Interviewer: The target is a bacterial Toprim domain-containing protein: MAIVNKVIIVEGKSDKKRVQQVIAEPVNIICTHGTMSIDKLDDMIESLYDKQVFVLADSDDEGDRIRNWFKRYLSESEHIFIDKTYCQVANCPKQYLAHVLSKHGFTCKKETPLLPNINNERLVLVNE

The starting nanobody, numbered sequentially like the target, is: EVQLVESGGGLVQAGGSLRLSCVASGIDVGINWLAWYRQPPGNERDWVATIWPGLKLLADSVKGRFTVSRDNAKNTLYLQMNSLEPEDTATYYCWDDEDNIWGQGTLVTVSS

Computed backbone of the complex, before any changes:
């Protein structure tokens, strides 16, 4: 068996489930469960040695705490942002999550058609 | 069971307008990520528009000419197509992200 080299850090189990519905490649998904105790995070960092680490957290205060911790203690980690006007990770449309993950180099399930490459000018929020 | 049924396609001359409808059952149009795609003859499906609560996205090729909307009371998604061009000729499909369900499609032919 090949060693899984990519790791996605998410906040909770519902986030993990949503990512699993979209991802089509081997990836280890680790939940922080909303806690950032020093002992738990130190153990996590040791397990992340020599891995390609991605932090996928909601765009809110709790997500920012997780991102700031990884920026400080695992500065090589890559950060994936979900526009909060669209969703939180757990409730994110599969196509949008696939679009975001694909821009960070992940292979996503074929059943979810990918959005074309989008620049900032294409994503326009409008009232209904 | 989720079903999507498109209608409103037809033959129209360039510069004309059409409104496509997609009637949904088994989902709530007001809360789902829904999209219009089109498949020109002999080509792959191309994304046209997406609607989500508080959000409307349009492909660059149709911005300014097409609009997407919904009527929650009728559980129906619409695509308003104005200033039609022959390049808009395609079968138009609606699509539901959560269930990965496509409608049967409605044919739009734009004559020069």
């Amino acid at each position: 068996m090949a060693i899984v080299n990519k790791v996605i850090i998410v906040e909770g189990k519902s986030d993990k489930k949503r990512v699993q519905q979209v991802i089509a490649e081997p990836v280890n998904i680790i939940c922080t469960h909303g806690t950032m105790s020093i002992d738990k995070l130190d153990d996590m960092i040791e397990s992340l040695y020599d891995k390609q680490v991605f932090v996928l957290a909601d765009s809110d205060d709790e997500g920012d705490r997780i991102r700031n911790w990884f920026k400080r203690y695992l500065s090589e980690s890559e950060h994936i942002f979900i526009d909060k006007t669209y969703c939180q990770v757990a409730n994110c449309p599969k196509q949008y999550l696939a679009h975001v993950l694909s821009k960070h180099g992940f292979t996503c399930k074929k059943e979810t058609p990918l959005l074309p490459n989008i620049n900032n000018e294409r994503l326009v929020l409008v009232n209904e | 069971e989720v079903q999507l049924v498109e209608s409103g396609g037809g033959l129209v001359q360039a510069g004309g307008s059409l409104r496509l409808s997609c009637v949904a059952s088994g989902i709530d149009v007001g809360i789902n990520w829904l999209a219009w795609y089109r498949q020109p003859p002999g080509n792959e499906r191309d994304w046209v528009a997406t609607i989500w609560p508080g959000l409307k996205l349009l492909a660059d090729s149709v911005k300014g000419r097409f609009t997407v909307s919904r009527d929650n009371a009728k559980n129906t998604l619409y695509l308003q197509m104005n200033s039609l061009e022959p390049e808009d000729t395609a079968t138009y499909y609606c699509w539901d992200d959560e269930d990965n369900i496509w409608g049967q499609g409605t044919l739009v032919t734009v004559s020069s």

Designer: No binder here has been made or tested; all structures and binding effects are predictions.

Interviewer: The first design is P53→S + G54→R, in the binder's CDR2. P53 has no steady contact, and G54 grazes target E128. How does binding change?

Designer: Predicted binding stays about the same. S53 remains free, and R54 makes a backbone hydrogen bond with target V126, but binder W52 loses its bond to target Y86. These may cancel out. The parent sequence stays.

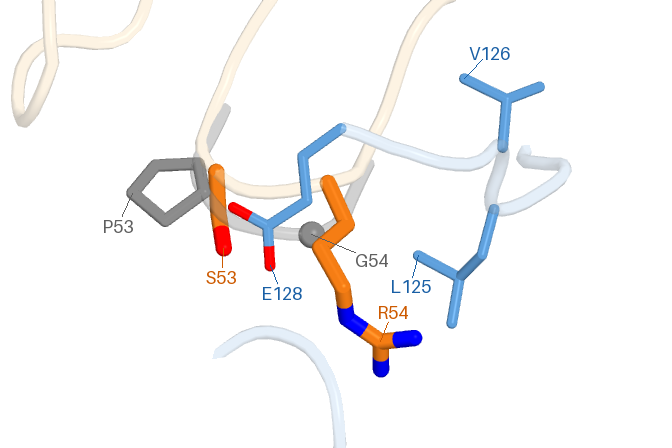
P53→S + G54→R near target L125, V126 and E128, with old side chains gray, new ones orange and target residues blue. Throughout, dashed lines are the polar contacts of just the one model drawn; some don't hold up in repeat predictions, and the text doesn't count them.

Interviewer: How does L55→I + D97→I fare? L55 rests against target Y86 and L125. D97, in CDR3, contacts target P93 and K94 and hydrogen-bonds to the K94 and Q95 backbone.

Designer: Far worse in the prediction, with no reliable pose. Isoleucine cannot make aspartate's side-chain hydrogen bonds, a plausible cause, though either replacement could be responsible.

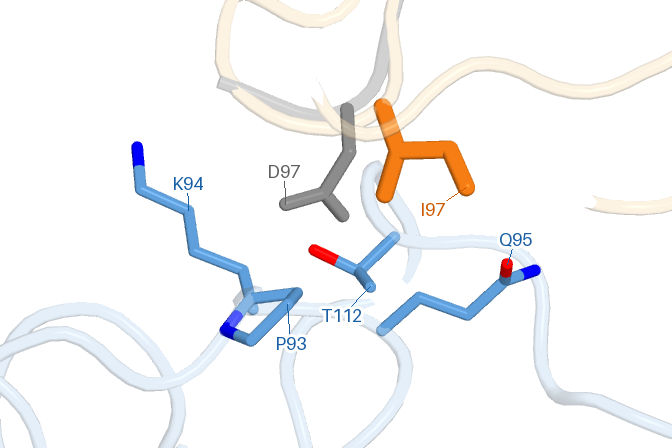
D97→I overlaid on the parent's pose, near target P93, K94 and Q95.

Interviewer: Should we expect improvement from T50→D + L55→E + N100→F? T50, in CDR2, brushes target Q95 and L115, and L55 contacts target Y86 and L125. N100, in CDR3, touches target E111 and hydrogen-bonds to its backbone.

Designer: No, expect a steep decline, with no convincing complex. Two new acids near hydrophobic residues may be costly, but three simultaneous replacements obscure the cause.

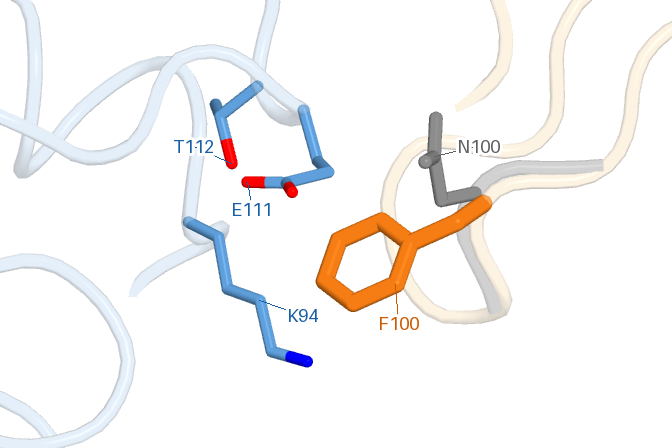
N100→F overlaid on the parent's pose, near target K94 and E111.

Interviewer: What does N100→F do alone, at that same contact with target E111?

Designer: It sharply erodes predicted binding, so this replacement suffices to unsettle the pose. The ring is probably too bulky here, and it cannot make asparagine's hydrogen bond.

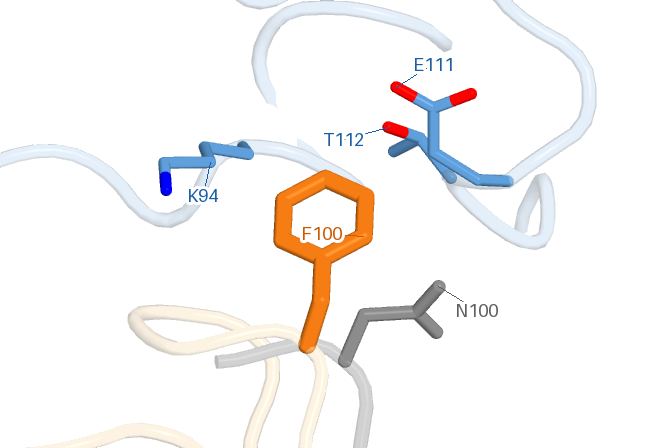
N100→F near target K94, E111 and T112.

Interviewer: How does W33→M + T50→M + W52→R compare? W33, in CDR1, lies against target P93, Q95 and Y96, hydrogen-bonding to Q95. T50 grazes target Q95 and L115. W52 covers target Y86 and P93 and bonds to the Y86 backbone.

Designer: It fares much worse, with no dependable predicted placement. Flexible chains probably substitute poorly for two broad rings against proline and tyrosine.

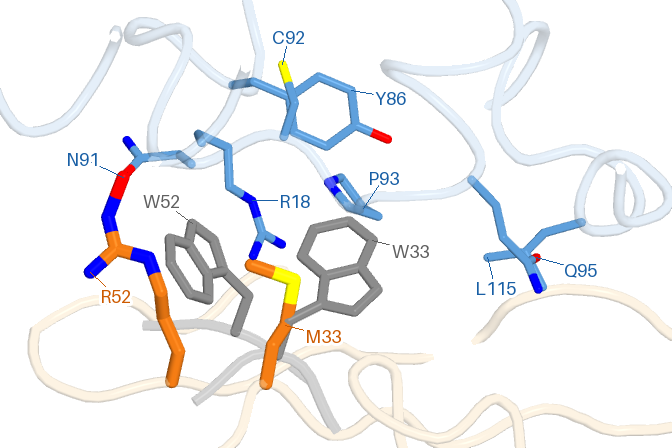
W33→M + W52→R near target Y86, P93 and Q95.

Interviewer: Would G54→F + L55→R help? G54 skims target E128, while L55 sits against target Y86 and L125.

Designer: No, a large decline is expected, and the pose is uncertain. Arginine was tolerated at 54, so losing glycine seems an insufficient explanation. The ring there, or a charge at 55, may fit badly.

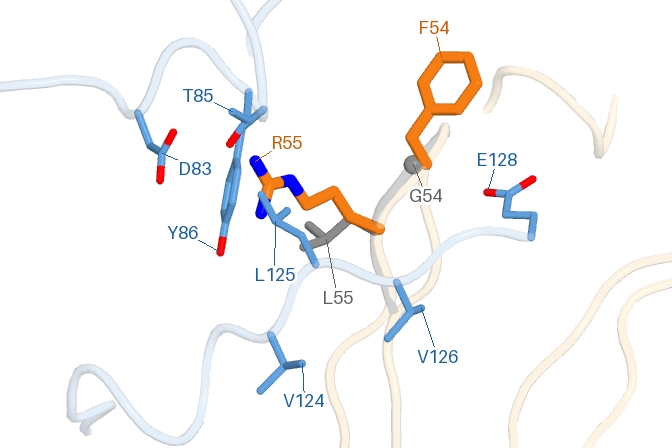
G54→F + L55→R overlaid on the parent's pose, near target Y86, L125 and E128.

Interviewer: What is the effect of W33→L + W95→Q? Binder W33 contacts target P93, Q95 and Y96; binder W95, in CDR3, contacts target Q95 and P113.

Designer: Predicted binding falls steeply, leaving no credible pose. Both tryptophans meet target Q95, so shrinking them together probably strips away its surroundings.

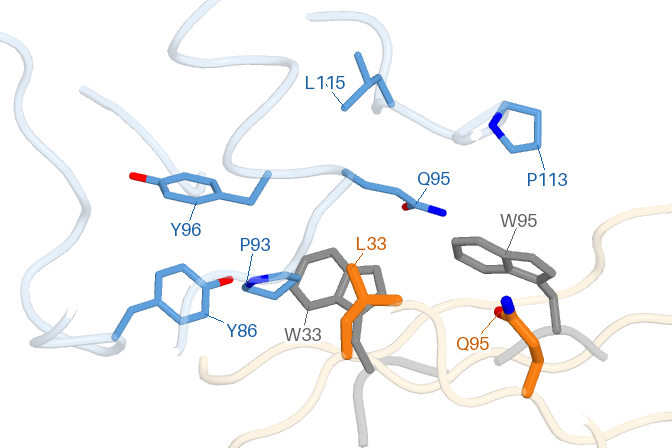
W33→L + W95→Q near target P93, Q95 and P113.

Interviewer: How does W33→G + W52→F + K56→I fare? Both tryptophans touch target P93 and make hydrogen bonds nearby. K56, in CDR2, lies against target V126 and E128.

Designer: Far worse, with no settled complex predicted. Glycine removes a whole side chain, and phenylalanine lacks tryptophan's hydrogen-bond donor. Those losses could mask any effect of I56.

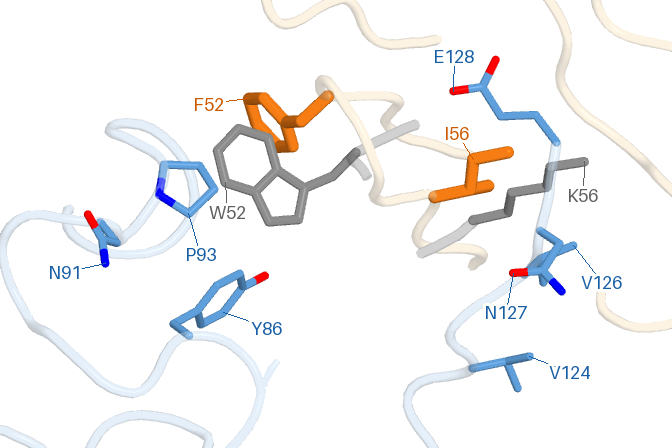
W52→F + K56→I near target Y86, P93, V126 and E128.

Interviewer: Should L55→M + A59→F + D97→G improve things? L55 contacts target Y86 and L125, A59 in CDR2 grazes target R122, and D97 bonds to the backbone of target K94 and Q95.

Designer: No, expect a severe drop and no trustworthy pose. Losing the aspartate's bonds is again a suspect, although the added bulk at 59 or the methionine could contribute.

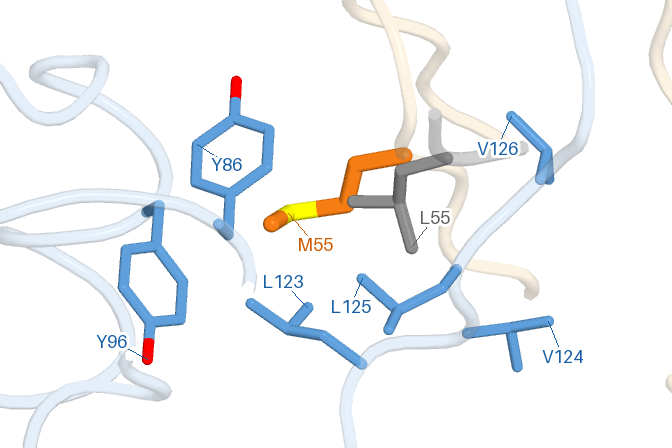
L55→M near target Y86 and L125.

Interviewer: How does L57→W change binding? This CDR2 leucine touches target L123.

Designer: It boosts predicted binding. W57 keeps target L123 and reaches Y86, so the larger ring probably covers more hydrophobic surface. The gain comes despite lost packing between binder W47, K56 and D60 and target L115, E128 and R122, respectively. This becomes the parent sequence.

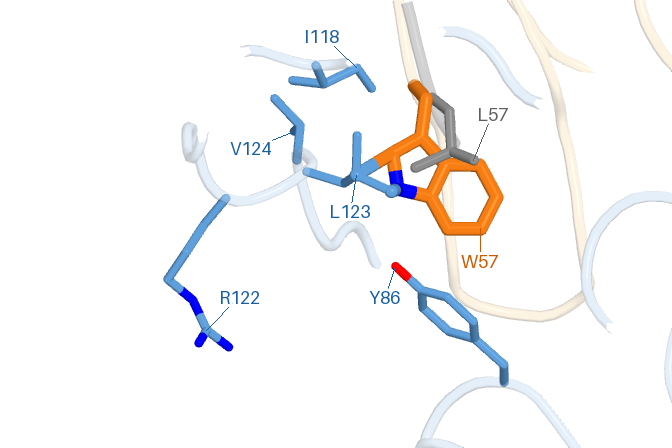
L57→W near target Y86, I118 and L123.

Interviewer: How does L55→Y + D97→I compare with that parent? L55 contacts target Y86 and L125, and D97 holds the backbone of target K94 and Q95.

Designer: It is predicted to fare much worse, without a clear pose. Isoleucine again removes the aspartate's hydrogen bonding, so the tyrosine cannot be judged separately.

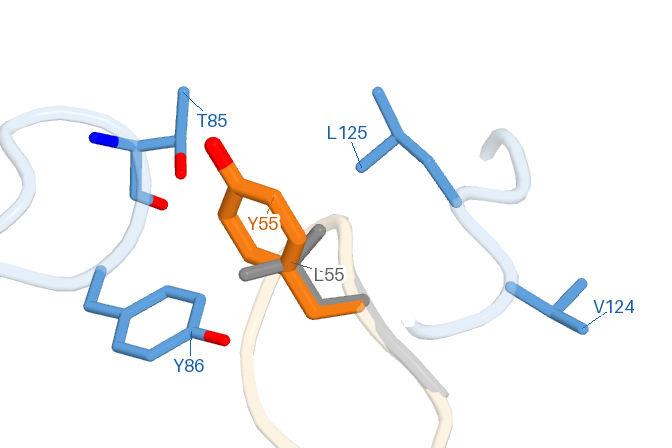
L55→Y overlaid on the parent's pose, near target T85, Y86 and L125.

Interviewer: Should we expect a gain from G54→K + K56→I + N100→V? G54 brushes target L125, V126 and E128. K56 now pairs backbones with target V124, touches V126 and forms a salt bridge with E128. N100 bonds to the backbone of target E111.

Designer: Yes, improvement is expected. K54 makes a backbone hydrogen bond with target L125, while I56 makes one with target L123 and rests against L125. V100 contacts target E111. Binder W57 gains target I118, and binder L55 loses its packing with L125. CDR2 seems to pair with the target like a strand in a shifted register, which suits β-branched isoleucine. No replacement earns individual credit, and all three enter the parent sequence.

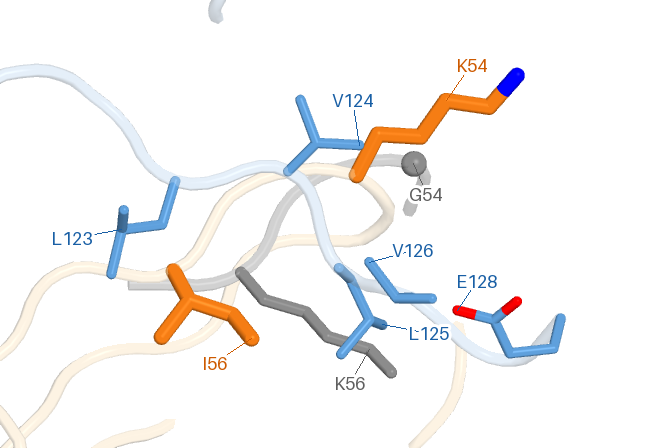
G54→K + K56→I near target L123, V124 and L125.

Interviewer: What does K54→W do? The lysine's backbone bonds to target L125.

Designer: It greatly erodes predicted binding, and no firm pose emerges. Tryptophan could make the same backbone bond, so that contact doesn't explain it. As perhaps with phenylalanine earlier, a rigid ring may crowd a site that accepts flexible lysine or arginine.

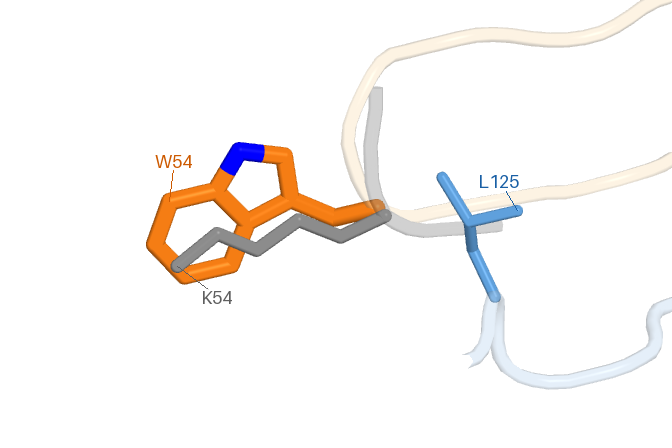
K54→W near target L125.

Interviewer: How does L55→Q fare? L55 now only skims target T85, L123 and L125.

Designer: Far worse in the prediction, with the placement in doubt. Such light contacts don't explain so large a loss. Perhaps the loop needs a largely hydrophobic side chain here.

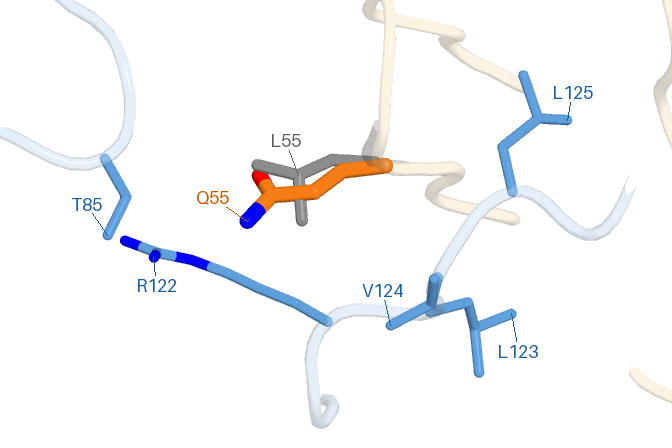
L55→Q overlaid on the parent's pose, near target T85, L123 and L125.

Interviewer: Would P53→K + L55→Y improve the binder? P53 has no lasting contact, and L55 has those same light ones.

Designer: Yes, a gain is predicted. Y55 settles against target T85 and R122, while K53 just brushes target L125. Binder W47 gains target I118, and binder W52 gains T85 but loses its bond to the Y86 backbone. The tyrosine ring may fill space that leucine left, though removing proline could also help the loop adjust. Both join the parent sequence.

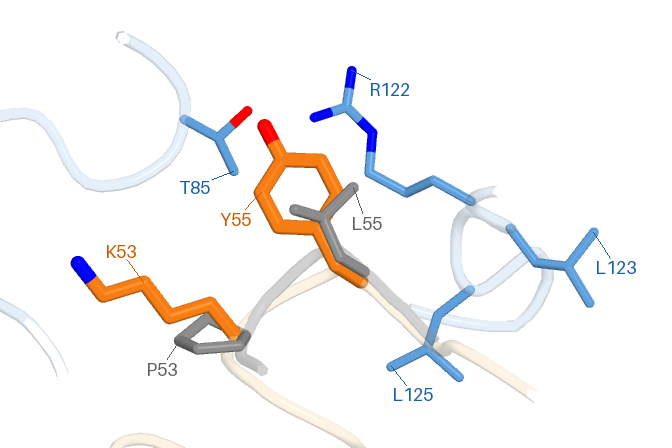
P53→K + L55→Y near target T85, R122 and L125.

Interviewer: How does W57→Q affect binding? W57 now lies against target I118 and R122.

Designer: Predicted binding drops sharply, with no reliable pose. With tryptophan outdoing leucine and glutamine far behind, this site seems to reward a broad hydrophobic surface.

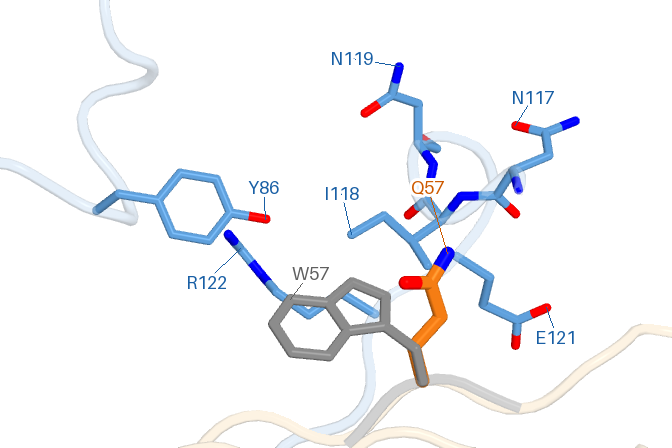
W57→Q overlaid on the parent's pose, near target I118 and R122.

Interviewer: How does L58→I + D97→S + V100→L compare? L58, in CDR2, grazes target L123, D97 bonds to the backbone of target K94 and Q95, and V100 touches target E111.

Designer: It fares much worse, yielding no convincing modelled complex. Serine may be too short to reproduce the aspartate's bonds, and leucine may crowd position 100, but the effects cannot be separated.

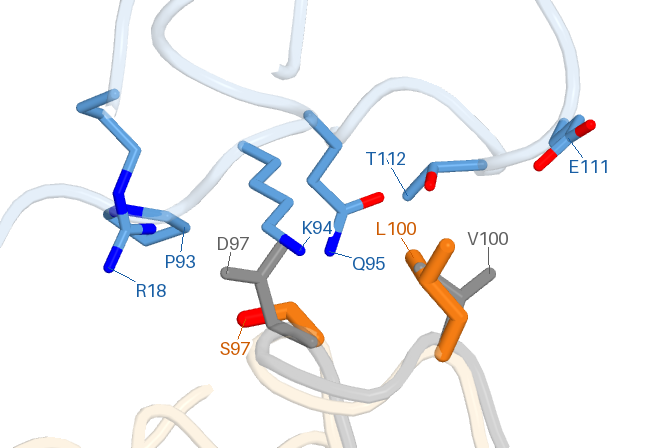
D97→S + V100→L near target K94, Q95 and E111.

Interviewer: Should we expect improvement from W95→H? Binder W95 rests against target Q95, T112 and P113.

Designer: No, expect a large decline and an uncertain pose. Histidine's smaller, more polar ring probably cannot span that patch, consistent with the earlier design carrying glutamine here.

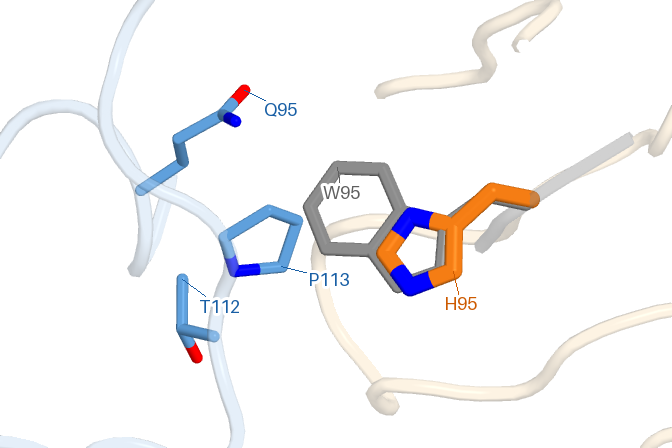
W95→H overlaid on the parent's pose, near target Q95, T112 and P113.

Interviewer: Which design is best overall?

Designer: The one carrying P53→K + G54→K + L55→Y + K56→I + L57→W + N100→V. It is predicted to bind far better than the start, with a confidently modelled interface. Its sequence is: EVQLVESGGGLVQAGGSLRLSCVASGIDVGINWLAWYRQPPGNERDWVATIWKKYIWLADSVKGRFTVSRDNAKNTLYLQMNSLEPEDTATYYCWDDEDVIWGQGTLVTVSS

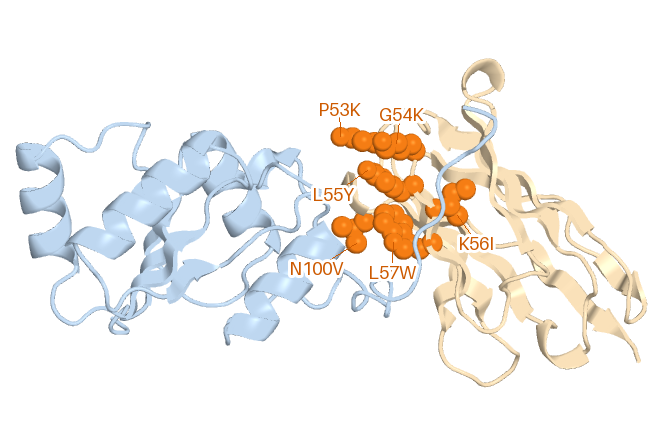
The final complex, with the target pale blue, the binder pale orange and side chains differing from the start as orange spheres.

Interviewer: What does this target want from a binder?

Designer: The predictions favor an aromatic cluster, binder W33, Y37, W52 and W95, around target Y86, P93, Q95 and P113, with W33 and Y37 hydrogen-bonding to Q95. Beside it, binder D97 holds the backbone of target K94 and Q95, and binder E98 forms a salt bridge with target R18.

They also favor CDR2 pairing with the backbone of target L123 and L125, using a flexible side chain at 54 and isoleucine at 56. Large rings suit 55 and 57, against target T85, I118 and R122, while a compact residue suits 100.

They disfavor tryptophan at 54, glutamine at 55 or 57, histidine at 95 and phenylalanine at 100, each of which does badly alone. Replacing W33, W52 or D97 also looks risky, though that evidence comes only from combined replacements.